# Reading a nanobody's interface with a heavy metal transport protein

The nanobody covers a patch of helices and adjoining loops on a heavy metal transport/detoxification protein from Chitinophagaceae. This surface mixes acidic, polar and nonpolar side chains.

Target sequence: MKYSIVIVLLLASNLLLAQMPKQQWVTIKSANLKCWECKERLDKFLAVENKGSMESGMIQWKINLLQGEIKIQYWPDRTDESTIKAAINNAGFDADEEKALEESYKKLPPICKRAEDGGGPKPKQPCHIQPYN

Starting nanobody: QVQLVESGGGLVQAGGSLRLSCAASGRTFSKYIMAWFRQAPGKEREFVAAVTGGGVAYYADSVKGRFTISRDNAKNTVFLQMNSLKPEDTAVYYCAASRRMRGLFAPDGYGYWGQGTQVTVSS

Co-folded model of the target and the binder:
Amino acid sequence: MKYSIVIVLLLASNLLLAQMPKQQWVTIKSANLKCWECKERLDKFLAVENKGSMESGMIQWKINLLQGEIKIQYWPDRTDESTIKAAINNAGFDADEEKALEESYKKLPPICKRAEDGGGPKPKQPCHIQPYN
Amino acid sequence: QVQLVESGGGLVQAGGSLRLSCAASGRTFSKYIMAWFRQAPGKEREFVAAVTGGGVAYYADSVKGRFTISRDNAKNTVFLQMNSLKPEDTAVYYCAASRRMRGLFAPDGYGYWGQGTQVTVSS
């Protein structure tokens, strides 16, 4: 009788391990994420959302300002692409086809607005490089 | 920016079921994390369940397996299916909404609240 209970417990443990979620990556394009100041703003916002907590489900993210792109690694049992896009929108940035929350967008520095609103790099004035101090 | 109205509360005998609904008004419902909290007399408001815009759900240990949170983003509605109800589940249930991904299990993580609906479970 003892070995039957142990065998059942061992089998149950193996099944639980086999069902552990895999980490996933998502790539999100952002029309108004082109300048270093905007990267700093988004990094700070997402860091606050992520507080080192498992609640957010985000593991890490990489911003490519030349491509206006965010690559995010996450736990799919704690968050999803839609929720991550919503967080980006709440920071004031477009996320693929989803537009930024208007209230947050309006508070962005002018350089972080969409090109049609006067934001982004200007001729002979690159903005994707970290400024000196 | 969002207004929340709960419904579906009432009196039910232990072992019974109730389904709460929360209608949300305003734009961008799918961008909010939605939650249910409850408050019994003399107690602090406590977390019950939350669901992300994409449908990932969280539950308090005390309700896990008995309660199911869900949402219909097309109808701007969040639901709480409550099964196997116990007298300890008696409380005012509040719908809440947050734009944040953090603090999901505490009331201060949520910026928008409904007025609450009473659930009473008789023994």
């Amino acid at each position: 009788m003892k070995y039957s209970i142990v065998i059942v417990l061992l089998l149950a443990s193996n099944l639980l391990l086999a069902q552990m979620p895999k980490q996933q990556w998502v790539t999100i394009k952002s029309a108004n994420l082109k300048c270093w100041e905007c990267k700093e703003r988004l990094d700070k916002f997402l860091a606050v959302e992520n507080k080192g907590s498992m609640e957010s489900g985000m593991i890490q993210w990489k911003i490519n300002l030349l491509q206006g792109e965010i690559k995010i690694q996450y736990w799919p049992d704690r968050t999803d692409e839609s929720t991550i896009k919503a967080a980006i929108n709440n920071a004031g940035f477009d996320a693929d086809e989803e537009k930024a929350l208007e209230e947050s967008y309006k508070k962005l520095p002018p350089i972080c607005k969409r090109a049609e609103d006067g934001g982004g790099p200007k001729p002979k004035q690159p903005c994707h490089i970290q400024p000196y101090n | 920016q969002v207004q929340l109205v709960e419904s579906g509360g009432g009196l039910v005998q232990a072992g019974g079921s109730l389904r709460l609904s929360c209608a949300a008004s305003g734009r961008t419902f799918s961008k909010y994390i939605m939650a249910w909290f409850r408050q019994a007399p003399g107690k602090e408001r406590e977390f019950v369940a939350a669901v992300t815009g994409g449908g990932v759900a969280y539950y308090a240990d005390s309700v896990k397996g008995r309660f199911t949170i869900s949402r219909d983003n097309a109808k701007n509605t969040v639901f709480l299916q409550m099964n196997s109800l116990k007298p300890e589940d008696t409380a005012v249930y509040y719908c809440a909404a947050s734009r944040r991904m953090r603090g999901l299990f505490a009331p201060d993580g949520y910026g928008y609240w409904g007025q609450g609906t009473q659930v009473t479970v008789s023994s």

All structures and binding effects here are computed estimates that await experimental testing. Numbering is sequential along each chain, and residues belong to the nanobody unless assigned to the target. Each variant is made from, and compared with, the template, meaning the best design so far.

## G53P/F105R

With G53P/F105R, would you expect a stronger or weaker binder?

Result: Weaker, by prediction. In the template, G53 in CDR2 grazes target S82 and T83, while F105 in CDR3 rests against target E55. The variant has no reliable modelled placement, and neither replacement can be blamed alone.

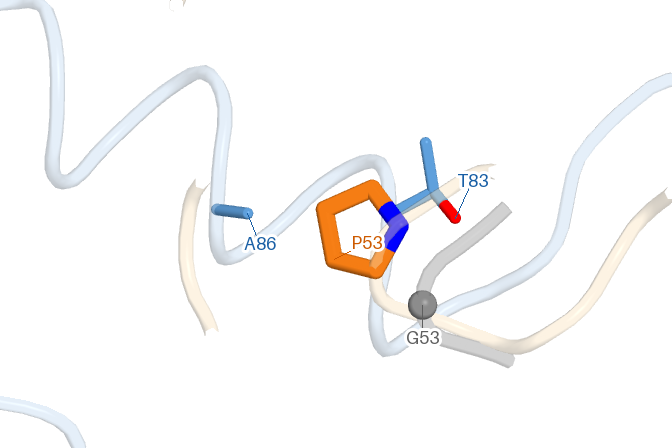
G53P near target T83 and A86, with the old side chain gray, the new one orange and target residues blue. Each close-up shows one of several predicted models, with close polar atoms joined by dashes; the description keeps to bonds found in a majority of the models.

## T28S/Y58H

Does T28S/Y58H impair predicted binding?

Result: No, it greatly improves it, and this becomes the template. H58 in CDR2 keeps tyrosine's packing and hydrogen bond with target R78 but loses its bond to the target E55 backbone. K31 gains a salt bridge to target E98. Position 28 in CDR1 makes no steady contact either way, so histidine seems the likelier contributor, though its effect is not isolated.

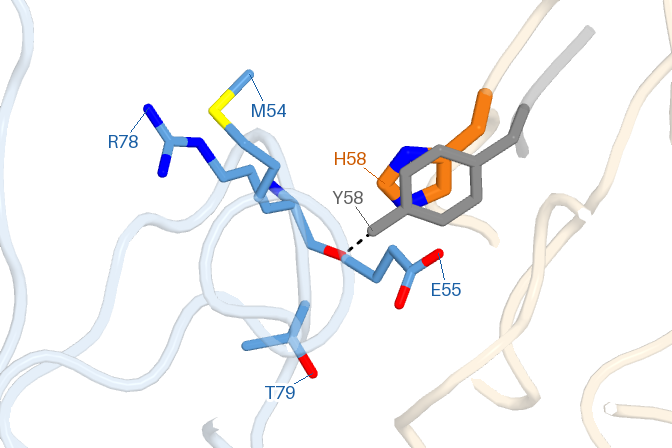
Y58H beside target M54, E55, R78 and T79.

## G53P

Does G53P alone reduce predicted binding?

Result: No, it increases it, and proline joins the template. Where glycine only brushes target S82 and T83, the proline ring nestles against both. Added contact and a stiffer CDR2 may outweigh the loss of G54's backbone hydrogen bond to target S82.

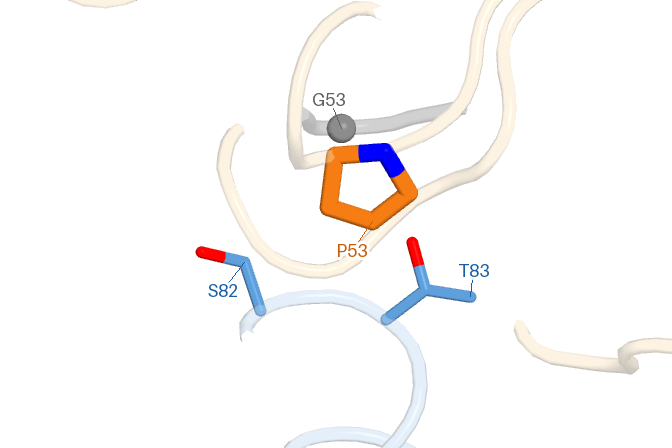
G53P beside target S82 and T83.

## T52V/F105W

Would T52V/F105W make a stronger or weaker binder?

Result: Much weaker, as modelled. Valine in CDR2 lies against target T83 but lacks the hydroxyl for threonine's hydrogen bond to target D80. Tryptophan adds hydrogen bonds to target E55, while R102 loses its salt bridge to target E49. The lost polar pairings may outweigh the gains.

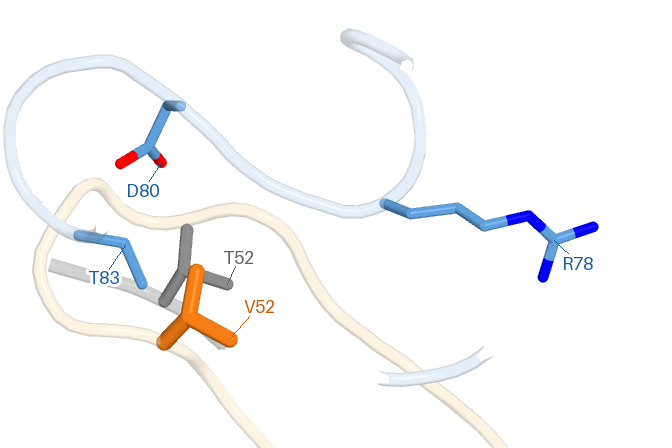
T52V near target R78, D80 and T83.

## G54K/M101Q

Does G54K/M101Q impair binding?

Result: Yes, predicted binding is badly impaired, with no dependable bound arrangement. In the template, the G54 backbone in CDR2 bonds to target D80, and M101 in CDR3 sits among target S56, M58, T83 and A87. Lysine may strain the loop, or glutamine may be too polar for methionine's niche.

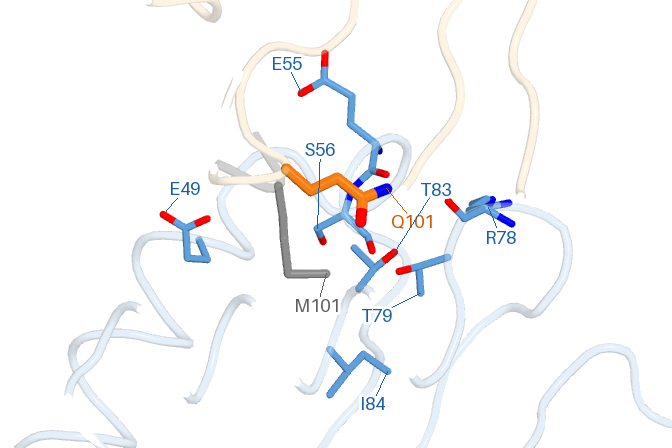
M101Q overlaid on the template pose, near target E49, S56 and T83.

## P53T

Does P53T reduce binding?

Result: No, predicted binding holds, and the template keeps proline. Threonine still presses against target T83 and adds hydrogen bonds to target S82 and T83. This polar stretch of helix appears to accept either a compact ring or a small hydroxyl-bearing partner.

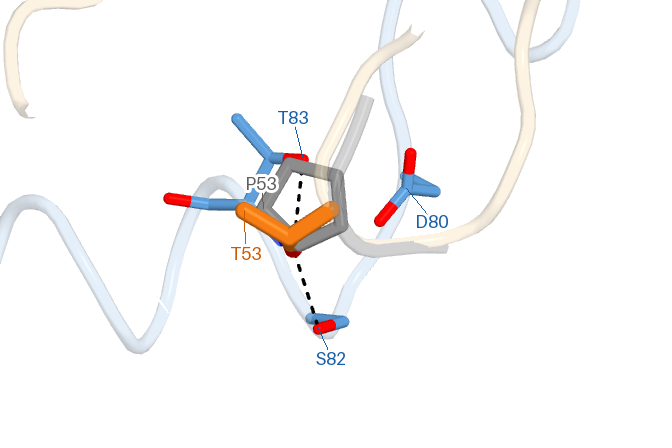
P53T beside target D80, S82 and T83.

## M101I/G103N

Is the binder stronger or weaker with M101I/G103N?

Result: It is predicted to be far weaker. Both CDR3 positions keep their backbone hydrogen bonds, but isoleucine loses methionine's contacts with target M58, T83 and A87. A shorter, branched chain may not reach as deeply, although asparagine could also contribute.

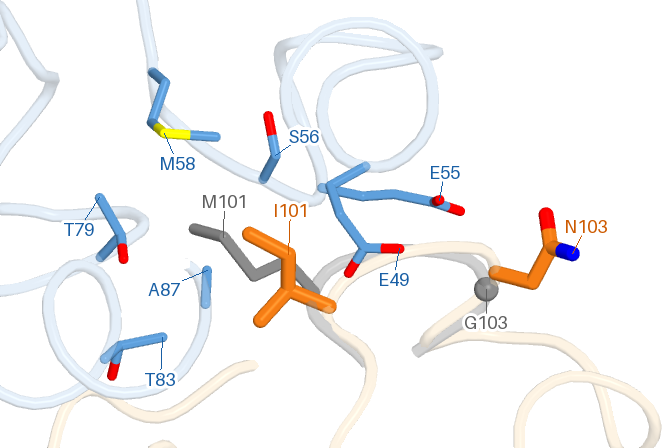
M101I/G103N with target E49, E55, S56, M58, T83 and A87.

## I33L/R102Y

Does I33L/R102Y impair modelled binding?

Result: Yes, severely. Tyrosine in CDR3 stays against target V48 and E49 but cannot form arginine's salt bridge. Position 33 in CDR1 loses its faint contact with target T83. The nanobody also shifts, and G54 loses its bond to target D80.

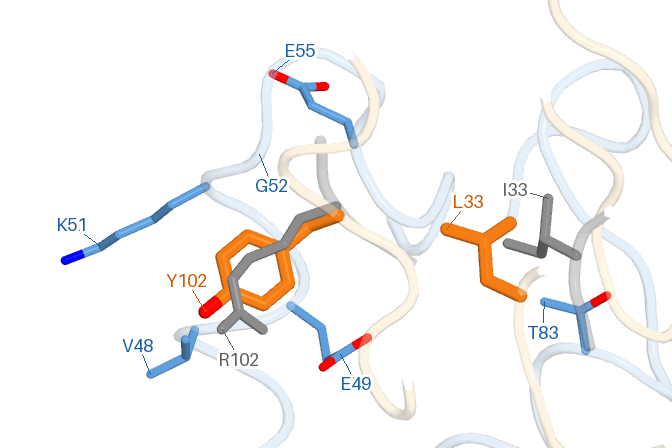
I33L/R102Y with target V48, E49 and T83.

## I33L

Does I33L alone reduce predicted binding?

Result: Yes, sharply. The light touch on target T83 disappears, and M101 loses contact with target S56 and M58. So small a direct contact hardly explains the drop; leucine's shape may disturb neighbouring loops.

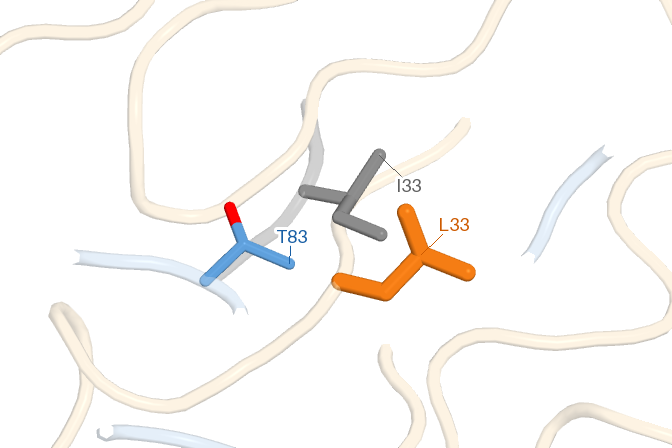
I33L near target T83.

## R99P

Would you call the R99P variant stronger or weaker?

Result: Much weaker in the prediction. Proline preserves this CDR3 position's backbone hydrogen bond to target N90 but loses arginine's side-chain bond and packing there. A new salt bridge from R100 to target E49 apparently cannot compensate.

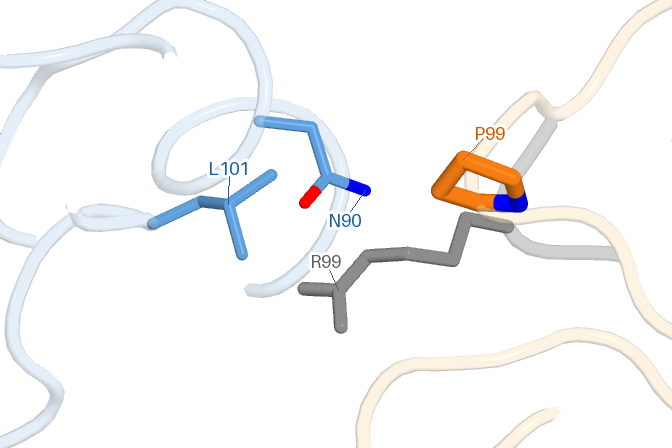
R99P beside target N90 and L101.

## G103N/F105L

Does G103N/F105L impair binding?

Result: Yes, computed binding falls steeply. Both positions leave target E55: asparagine loses glycine's backbone hydrogen bond and skims target G52 and S53, while leucine settles on target S53 and M54. R99 also stops packing against target N90, suggesting wider disruption of CDR3.

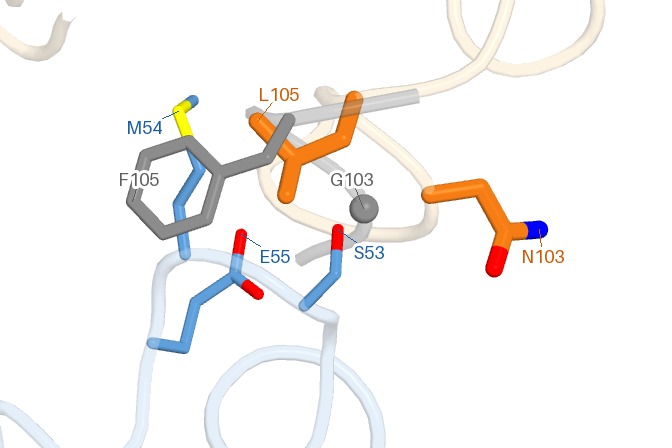
G103N/F105L with target S53, M54 and E55.

## I33K

Does I33K reduce binding?

Result: No, predicted binding is about level, and the template stays unchanged. Lysine gives up the slight contact with target T83, while R102 trades its salt bridge to target E49 for a backbone hydrogen bond. The contacts do not clearly explain why lysine is tolerated when leucine is not.

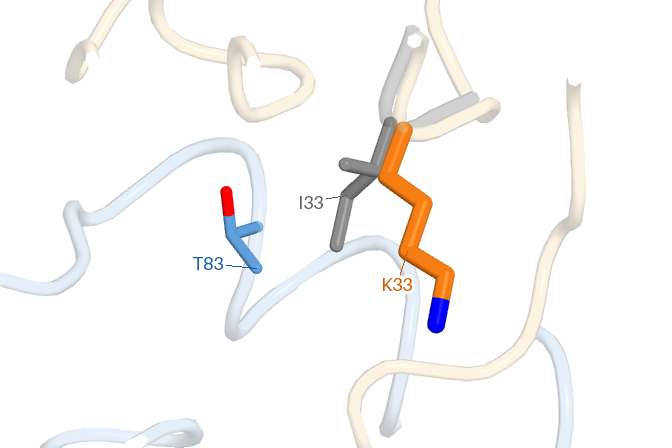
I33K near target T83.

## G55L/G103L

Does G55L/G103L give a stronger or weaker binder?

Result: A far weaker one, as computed. Position 55 in CDR2 scarcely meets target D80 either way. L103 loses glycine's backbone bond to target E55, and R102 lets go of target E49. Added bulk may prevent CDR3 from seating closely.

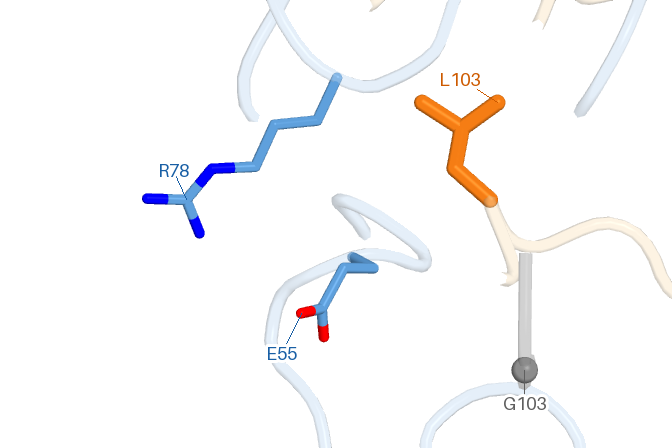
G103L near target E55 and R78, with the old binder overlaid on the new pose.

## R99K/R102Y

Does R99K/R102Y impair predicted binding?

Result: Yes, greatly. Lysine keeps the charge and packing but loses the side-chain hydrogen bond to target N90. Tyrosine adds contact with target K51 but forfeits the salt bridge to target E49. Either loss could matter.

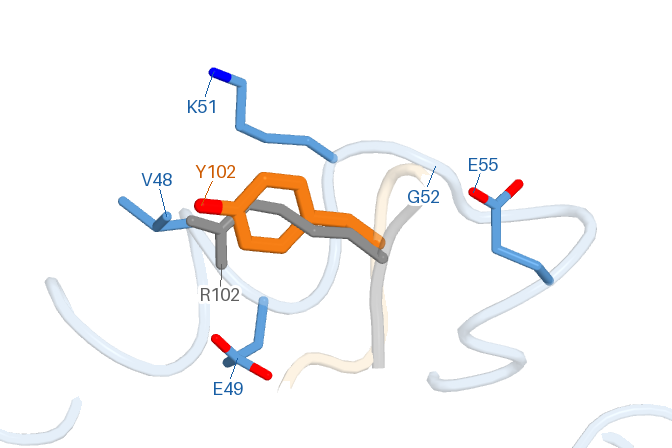
R102Y beside target V48, E49 and K51.

## L104D

Does L104D reduce modelled binding?

Result: Yes, drastically, and no trustworthy placement emerges. The template's L104 in CDR3 leans on target E55. Aspartate removes nonpolar surface and would put a negative charge near that glutamate, so repulsion is a plausible cause.

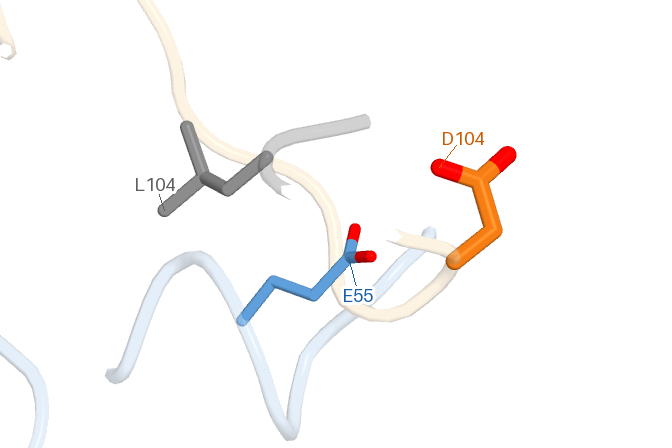
L104D overlaid on the template pose beside target E55.

## I33D/M101Y

Would I33D/M101Y bind more strongly or more weakly?

Result: Far more weakly, by prediction, with its position on the target uncertain. Tyrosine may be too bulky for methionine's space between target S56, M58, T83 and A87. Aspartate, replacing a residue that grazes target T83, also brings negative charge toward an already acidic surface.

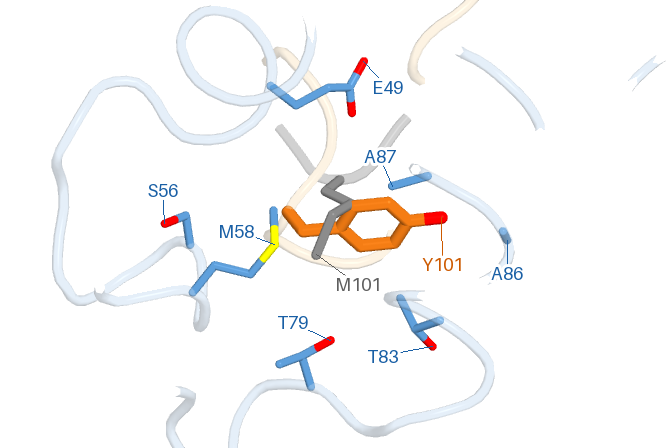
M101Y among target S56, M58, T83 and A87.

## R99K/L104F

Does R99K/L104F impair binding?

Result: Yes, predicted binding suffers heavily. Phenylalanine retains leucine's contact with target E55, but lysine loses both hydrogen bonds to target N90 and hardly reaches it. This points toward position 99 without clearing phenylalanine.

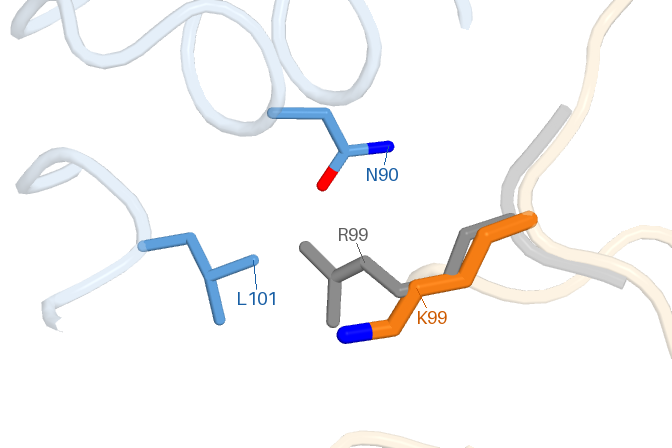
R99K near target N90 and L101.

## R99G

Does R99G reduce computed binding?

Result: Yes, by a wide margin. Glycine keeps only the backbone hydrogen bond to target N90. As with proline, the loss suggests that arginine's side-chain bond and packing matter.

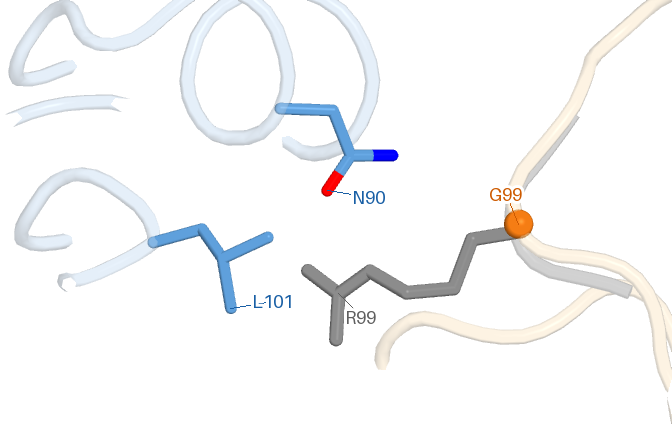
R99G near target N90 and L101.

## T28S/G53P/Y58H and what the target favors

The best design carries T28S/G53P/Y58H. It is predicted to bind far better than the starting nanobody, with a confidently modelled interface.

Final sequence: QVQLVESGGGLVQAGGSLRLSCAASGRSFSKYIMAWFRQAPGKEREFVAAVTPGGVAHYADSVKGRFTISRDNAKNTVFLQMNSLKPEDTAVYYCAASRRMRGLFAPDGYGYWGQGTQVTVSS

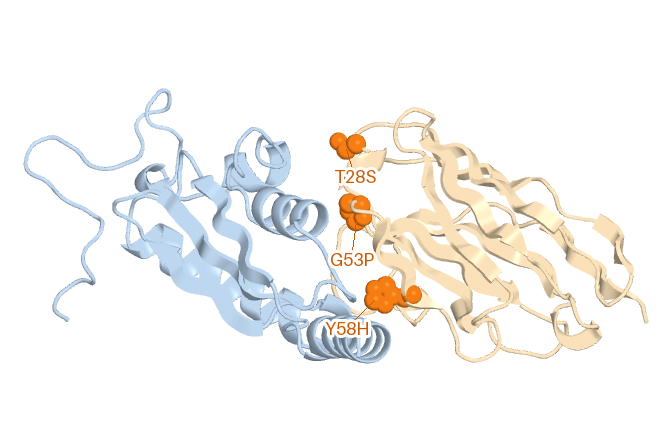
The final complex, with the target pale blue, the nanobody pale orange and side chains changed from the start as orange spheres.

In CDR3, the predictions favor arginine at 99 against target N90 and a long, flexible, nonpolar methionine at 101. They also favor arginine at 102 beside target E49, and glycine at 103 with nonpolar L104 and F105 around target E55. The evidence for positions 101, 102, 103 and 105 comes only from paired replacements.

In CDR2, they favor a hydroxyl at 52 for target D80, proline or threonine at 53 against target S82 and T83, and histidine at 58 by target R78, though the effects at 52 and 58 are not isolated. V56 covers the target's D77–D80 loop, and K31 in CDR1 reaches target A86, N89 and E98; neither is varied.

The predictions argue against leucine at 33, aspartate at 104 and replacing R99, and more tentatively against enlarging G103 or substituting M101 or R102.